The target is a tetratricopeptide repeat protein from Streptomycetaceae. Its site combines helices and loops with the tail of the chain, offering both charged and nonpolar side chains. All structures and outcomes here come from computation, and none has been measured experimentally.

Target sequence: MVGIQGVTWNERLHYASRLFKSQHFRAASRVFADLVAAEPRSLDLRMLLACSYYNAAQLTLAEAELRQVLHAAPGHASAHLALARVLERRHRWSESAPHMRIADSMTARDLLALRHPVDSPPRLAA

Starting minibinder: MTIEEALDKILEKVPSKKWREKQKKKELEQFEGGDPELIIKELEETLADEEALESNIDFQYGGYIPITKERLKDLIEAMKEEVKKAKEKQ

The starting design has no reliably modelled placement on the target. Each trial edits the parent sequence, the best design so far, and is compared with it.

## Trial 1: G62A

Binder Gly62 lies in a loop, with no contacts yet assignable. What does adding a methyl group do?

Prediction: G62A underperforms in silico and is dropped. The placement remains uncertain, so contacts cannot explain why.

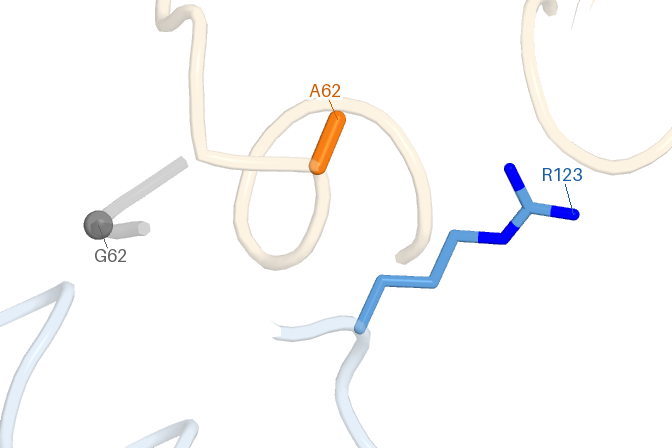
G62A near target Arg123, with the old side chain gray, the new one orange and target residues blue. Dashes in these pictures mark polar contacts in a single prediction; some don't hold up in repeat predictions, and the text doesn't count them.

## Trial 2: Q30K

Binder Gln30, in helix 2, also has no assignable partner. How does a positively charged lysine fare?

Prediction: Predicted binding is improved, and Q30K is kept. A defined complex emerges, with Lys30 lying against target Gln23 and hydrogen-bonding to its backbone. Lysine's flexible reach probably helps anchor the binder.

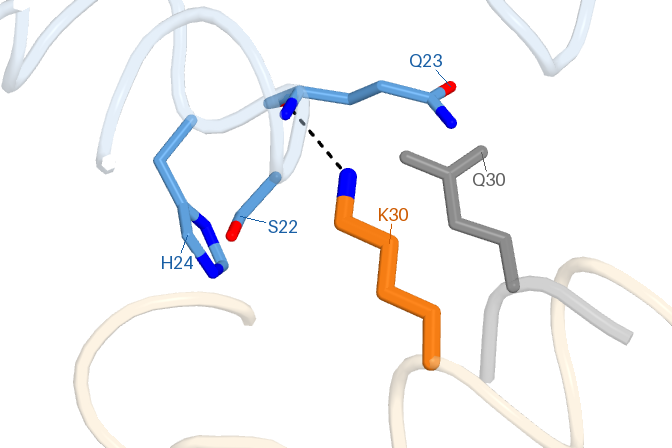
Q30K with target Ser22, Gln23 and His24.

## Trial 3: E45Q

In helix 3, binder Glu45 rests on target Arg26 and forms a salt bridge with target Arg30. Can a neutral amide do that job?

Prediction: Predicted affinity falls sharply, and the binder has no dependable placement. Glutamine preserves the size, so charge is probably what matters beside these arginines.

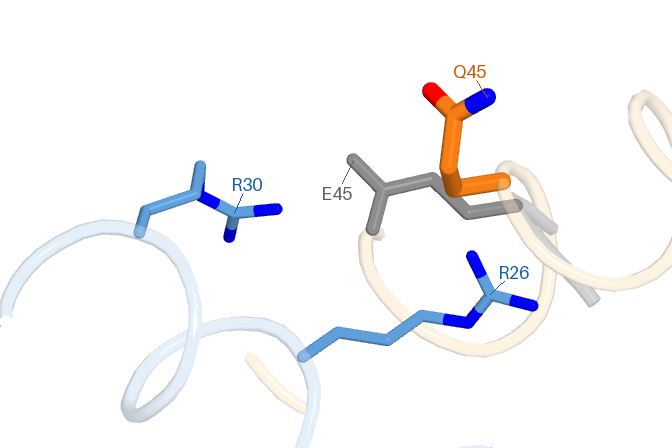
E45Q with target Arg26 and Arg30.

## Trial 4: A52R

Binder Ala52, in helix 4, sits against target Ala57. What happens with a long, positive side chain?

Prediction: A52R is predicted to destabilize the complex severely, leaving its arrangement uncertain. Arginine may be too bulky for a close contact between alanines.

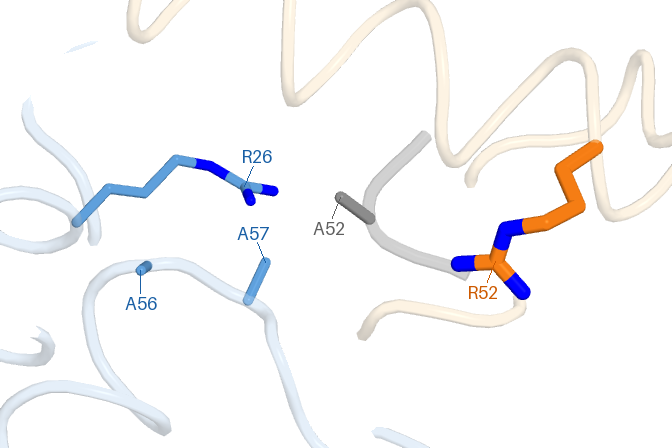
A52R with target Arg26, Ala56 and Ala57.

## Trial 5: E42V

Binder Glu42, in helix 3, touches target His24 and Arg26 and hydrogen-bonds to His24 and the Ala27 backbone. How does nonpolar valine compare?

Prediction: It underperforms badly in silico, with no settled complex. Valine's side chain cannot accept hydrogen bonds, which likely removes an anchor.

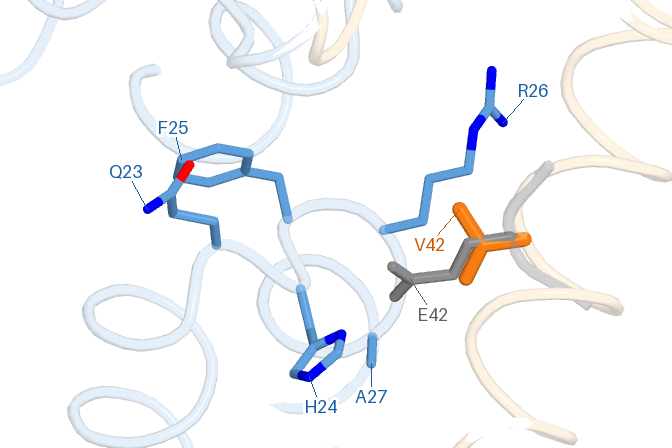
E42V with target His24, Arg26 and Ala27.

## Trial 6: A52E

Binder Ala52 still rests on target Ala57. What about a negative charge here?

Prediction: Predicted binding is greatly reduced, and the placement becomes unreliable. Since both charges fare poorly, the likely problem is size or polarity.

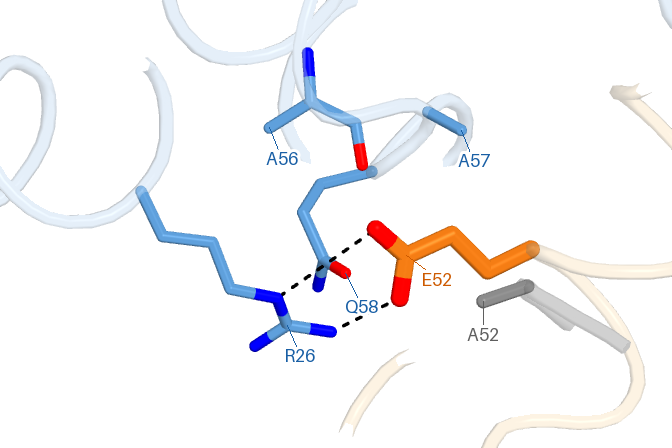
A52E with target Arg26, Ala57 and Gln58.

## Trial 7: Q23R+A52E+Y64F

Binder Gln23, in helix 2, has no lasting partner, while Ala52 meets target Ala57. Binder Tyr64, in strand 2, hydrogen-bonds to target Tyr54 and leans on Arg89. What do these edits do together?

Prediction: The variant falls far short in silico and has no clear placement. A52E does this alone, so little can be learned about the other edits.

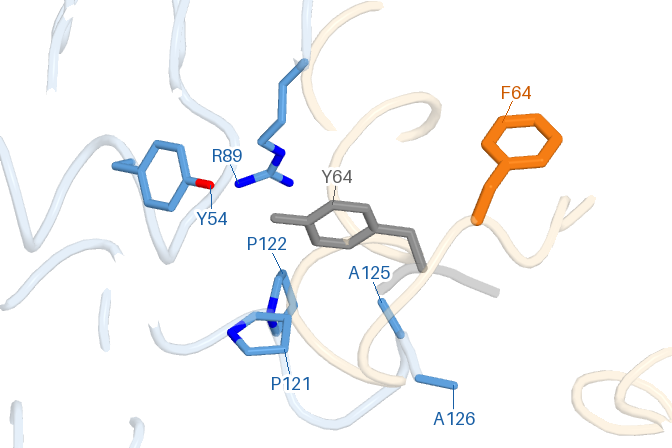
Y64F with target Tyr54, Arg89 and Pro122.

## Trial 8: L7A+E45N+D58Y

Binder Leu7 (helix 1) and Asp58 (strand 1) make no persistent target contact, whereas Glu45 engages target Arg26 and Arg30. Where does this combination lead?

Prediction: Predicted affinity drops steeply, and the complex is poorly defined. Neutralizing Glu45 is a plausible cause, given trial 3, though no edit is isolated.

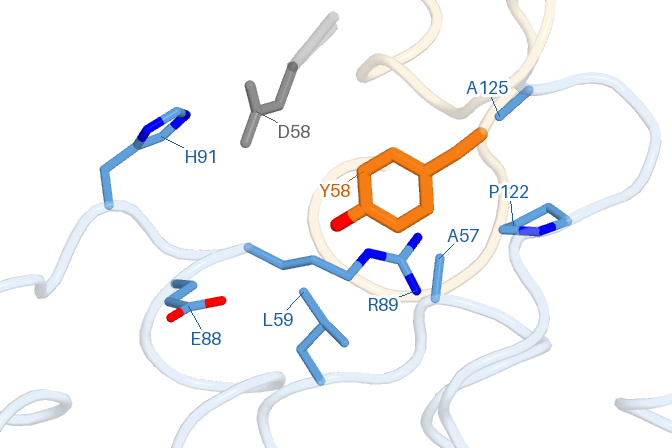
D58Y with target Arg89, His91 and Pro122.

## Trial 9: G63Y

Binder Gly63, in strand 2, only grazes target Pro121. What does an aromatic ring change?

Prediction: Predicted binding is essentially unchanged, and the parent sequence stays. The binder shifts, but Tyr63 finds no lasting partner, which may explain the neutral result.

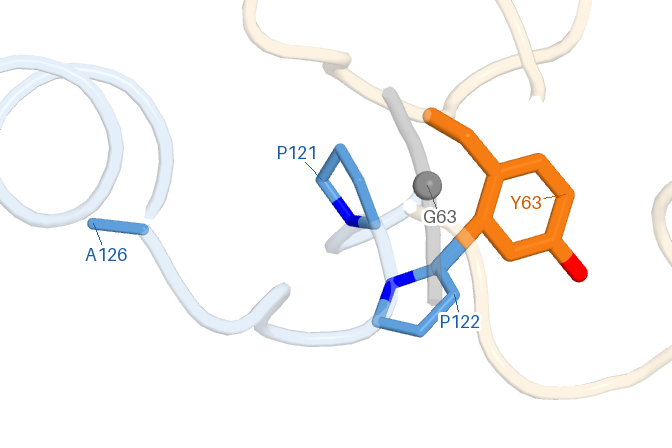
G63Y with target Pro121, Pro122 and Ala126.

## Trial 10: K30Y

Binder Lys30 touches target Gln23 and hydrogen-bonds to its backbone. Can tyrosine, also a hydrogen-bond donor, stand in?

Prediction: A large loss in predicted affinity follows, with no trustworthy placement. The rigid ring probably cannot position its donor as lysine does.

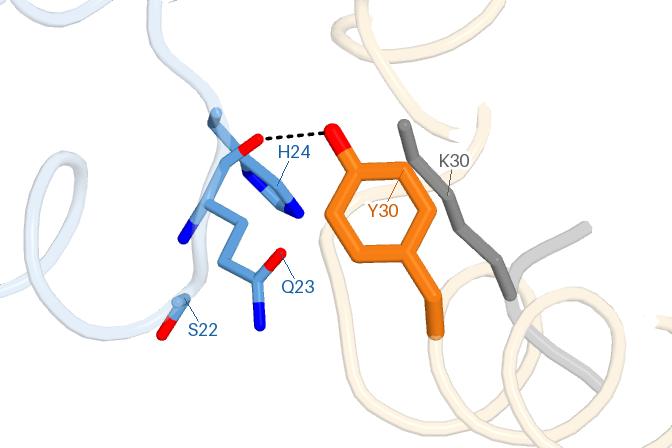
K30Y with target Ser22, Gln23 and His24.

## Trial 11: I39D+K41Q+Y61D

In helix 3, binder Ile39 touches target His24, and binder Lys41 lies near the like-charged target Arg30. Binder Tyr61, in a loop, has no regular partner. What comes of making the binder more negative?

Prediction: The variant outperforms the parent sequence in silico, and all three edits carry forward. Asp39 hydrogen-bonds to target His24, Gln41 just brushes target Arg30, and Asp61 remains unengaged. As the binder shifts, its Glu42 gains a hydrogen bond to the target's Arg26 backbone, while its Leu38 leaves target Ala27. New hydrogen bonding and less repulsion may both help, but the credit cannot be divided.

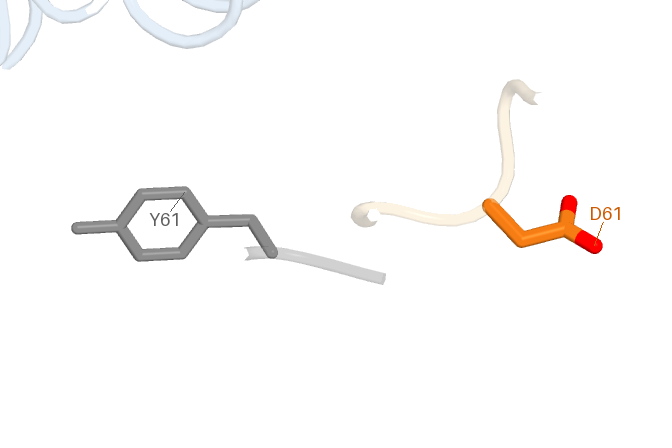
Y61D, with no target residue close enough to be drawn.

## Trial 12: Q23V

Binder Gln23 still has no consistent contact. How does a small hydrophobic side chain behave here?

Prediction: Q23V is predicted to stabilize the complex greatly and joins the parent sequence. Val23 settles on target Pro122, whose nonpolar ring likely suits it better than an amide. The binder also moves: its Glu51 meets target Thr60, its Ala52 regains target Ala57, and its Ser55 hydrogen-bonds to target Arg89.

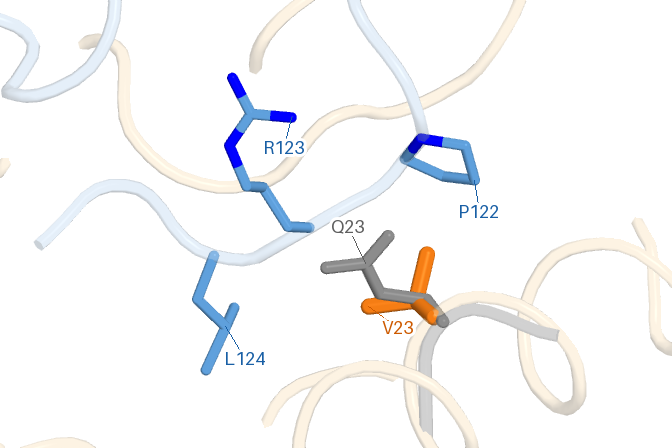
Q23V with target Pro122, Arg123 and Leu124.

## Trial 13: Y64E

Binder Tyr64 now lies against target Arg89. What happens when an acid replaces the ring?

Prediction: Predicted affinity falls a long way. Glu64 does form salt bridges with target Arg85 and Arg89 and a hydrogen bond to Tyr54, and the binder's Asn56 backbone bonds to Arg89. However, the binder shifts, breaking the hydrogen bonds from its Lys30 to target Gln23 and its Ser55 to target Arg89. These losses apparently outweigh the local gains.

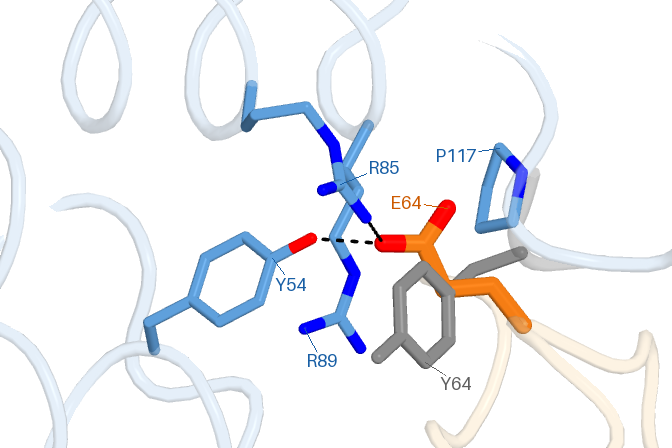
Y64E with target Tyr54, Arg85 and Arg89.

## Trial 14: E27D+E51S+Y64H

Binder Glu27, in helix 2, touches target Leu124, and binder Tyr64 touches Arg89. Binder Glu51, in helix 4, hydrogen-bonds to target Leu59 and Thr60 and pairs with Arg90. How do smaller side chains fare?

Prediction: They underperform heavily in silico, leaving the placement unresolved. Losing the Glu51 network is a likely contributor, but the edits cannot be separated.

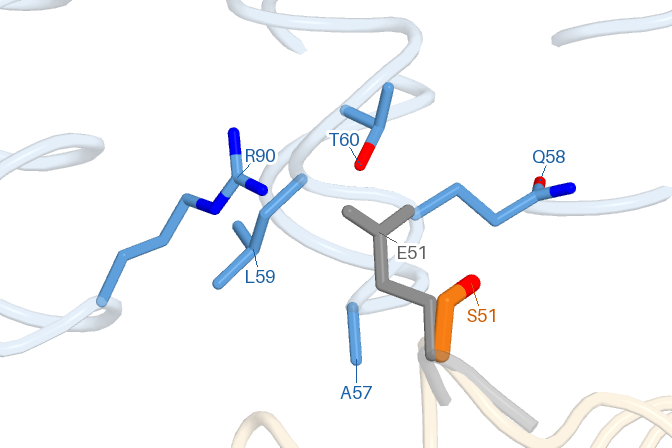
E51S with target Leu59, Thr60 and Arg90.

## Trial 15: K30R

Binder Lys30 retains its hydrogen bond to the backbone of target Gln23. Is arginine, with the same charge, equivalent?

Prediction: Predicted binding is strongly reduced. Arg30 on the binder holds no stable contact, and the shifted binder loses its Ser55 bonds to target Arg89, although its Phe59 reaches target Pro122. With glutamine and tyrosine also inferior, lysine's particular shape seems to matter.

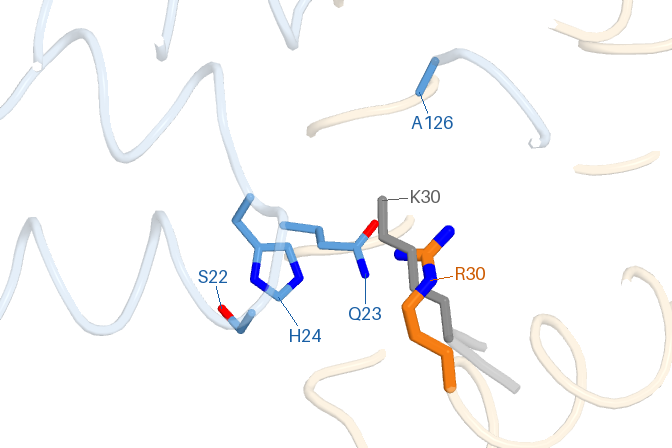
K30R with target Ser22, Gln23 and His24.

## Trial 16: K26Y+A52V+D58N

Binder Lys26, in helix 2, skims target Pro122. Binder Ala52 rests on target Ala57, and binder Asp58 lightly touches Pro122 and Arg123. What does this set of neutral replacements do?

Prediction: It is predicted to destabilize the complex substantially. Binder Tyr26 hydrogen-bonds to target Gln23, Val52 keeps the Ala57 contact, and Asn58 grazes target His91. But the binder moves: its Thr46 and Asp49 lose contacts with target Arg26, and its Glu51 loses the bond to target Leu59. Extra bulk at position 52 may contribute, though any of the edits could.

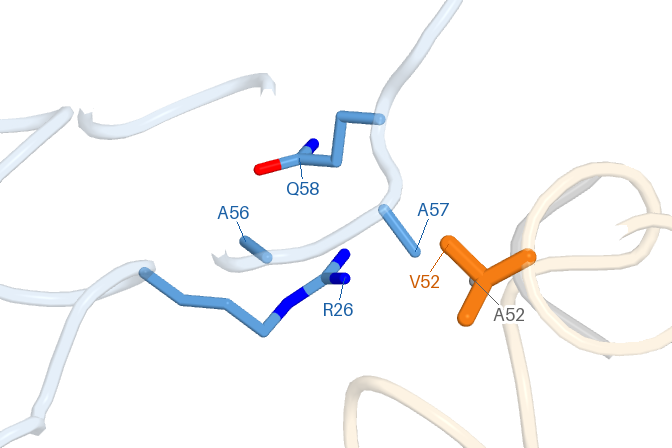
A52V with target Arg26, Ala56 and Ala57.

## What the target wants

The best design comes from trial 12 and carries Q23V+Q30K+I39D+K41Q+Y61D. It far outperforms the start in silico, with a confidently modelled interface.

Final sequence: MTIEEALDKILEKVPSKKWREKVKKKELEKFEGGDPELDIQELEETLADEEALESNIDFQDGGYIPITKERLKDLIEAMKEEVKKAKEKQ

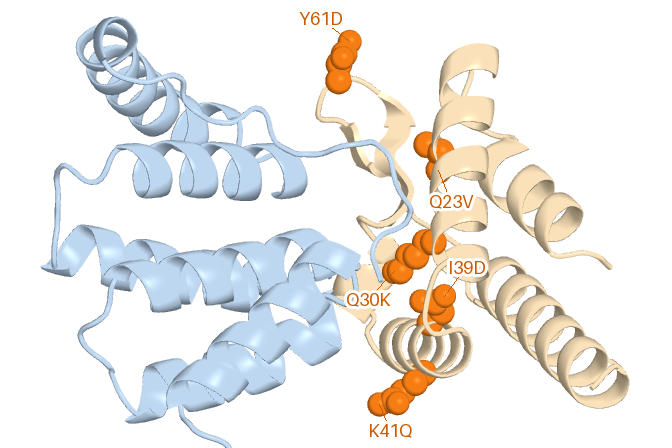
The final complex, with the target pale blue, the binder pale orange and side chains that differ from the start as orange spheres.

The predictions favor an acidic face on and just after binder helix 3. Glu42 hydrogen-bonds to the target backbone from Phe25 to Ala27, Glu45 pairs with target Arg30, and Asp49 pairs with target Arg26. Support for the Glu42 and Glu45 side chains comes from single edits, while Asp39 and a neutral position 41 are supported only as part of a group.

On binder helix 2, they favor lysine at position 30 for the target's Gln23 backbone, and a small hydrophobic residue at 23, joining Trp19 and Lys22 on target Pro122. Further along the binder, they favor alanine at 52 and tyrosine at 64. The modelled interface also relies on binder Glu51 at target Leu59, Thr60 and Arg90, Ser55 at Arg89, and Asn56 at the Ala125 backbone.

The predictions disfavor removing the acids at binder positions 42 and 45, placing large charged residues at 52, replacing Lys30 even conservatively, and gaining salt bridges at the expense of established hydrogen bonds.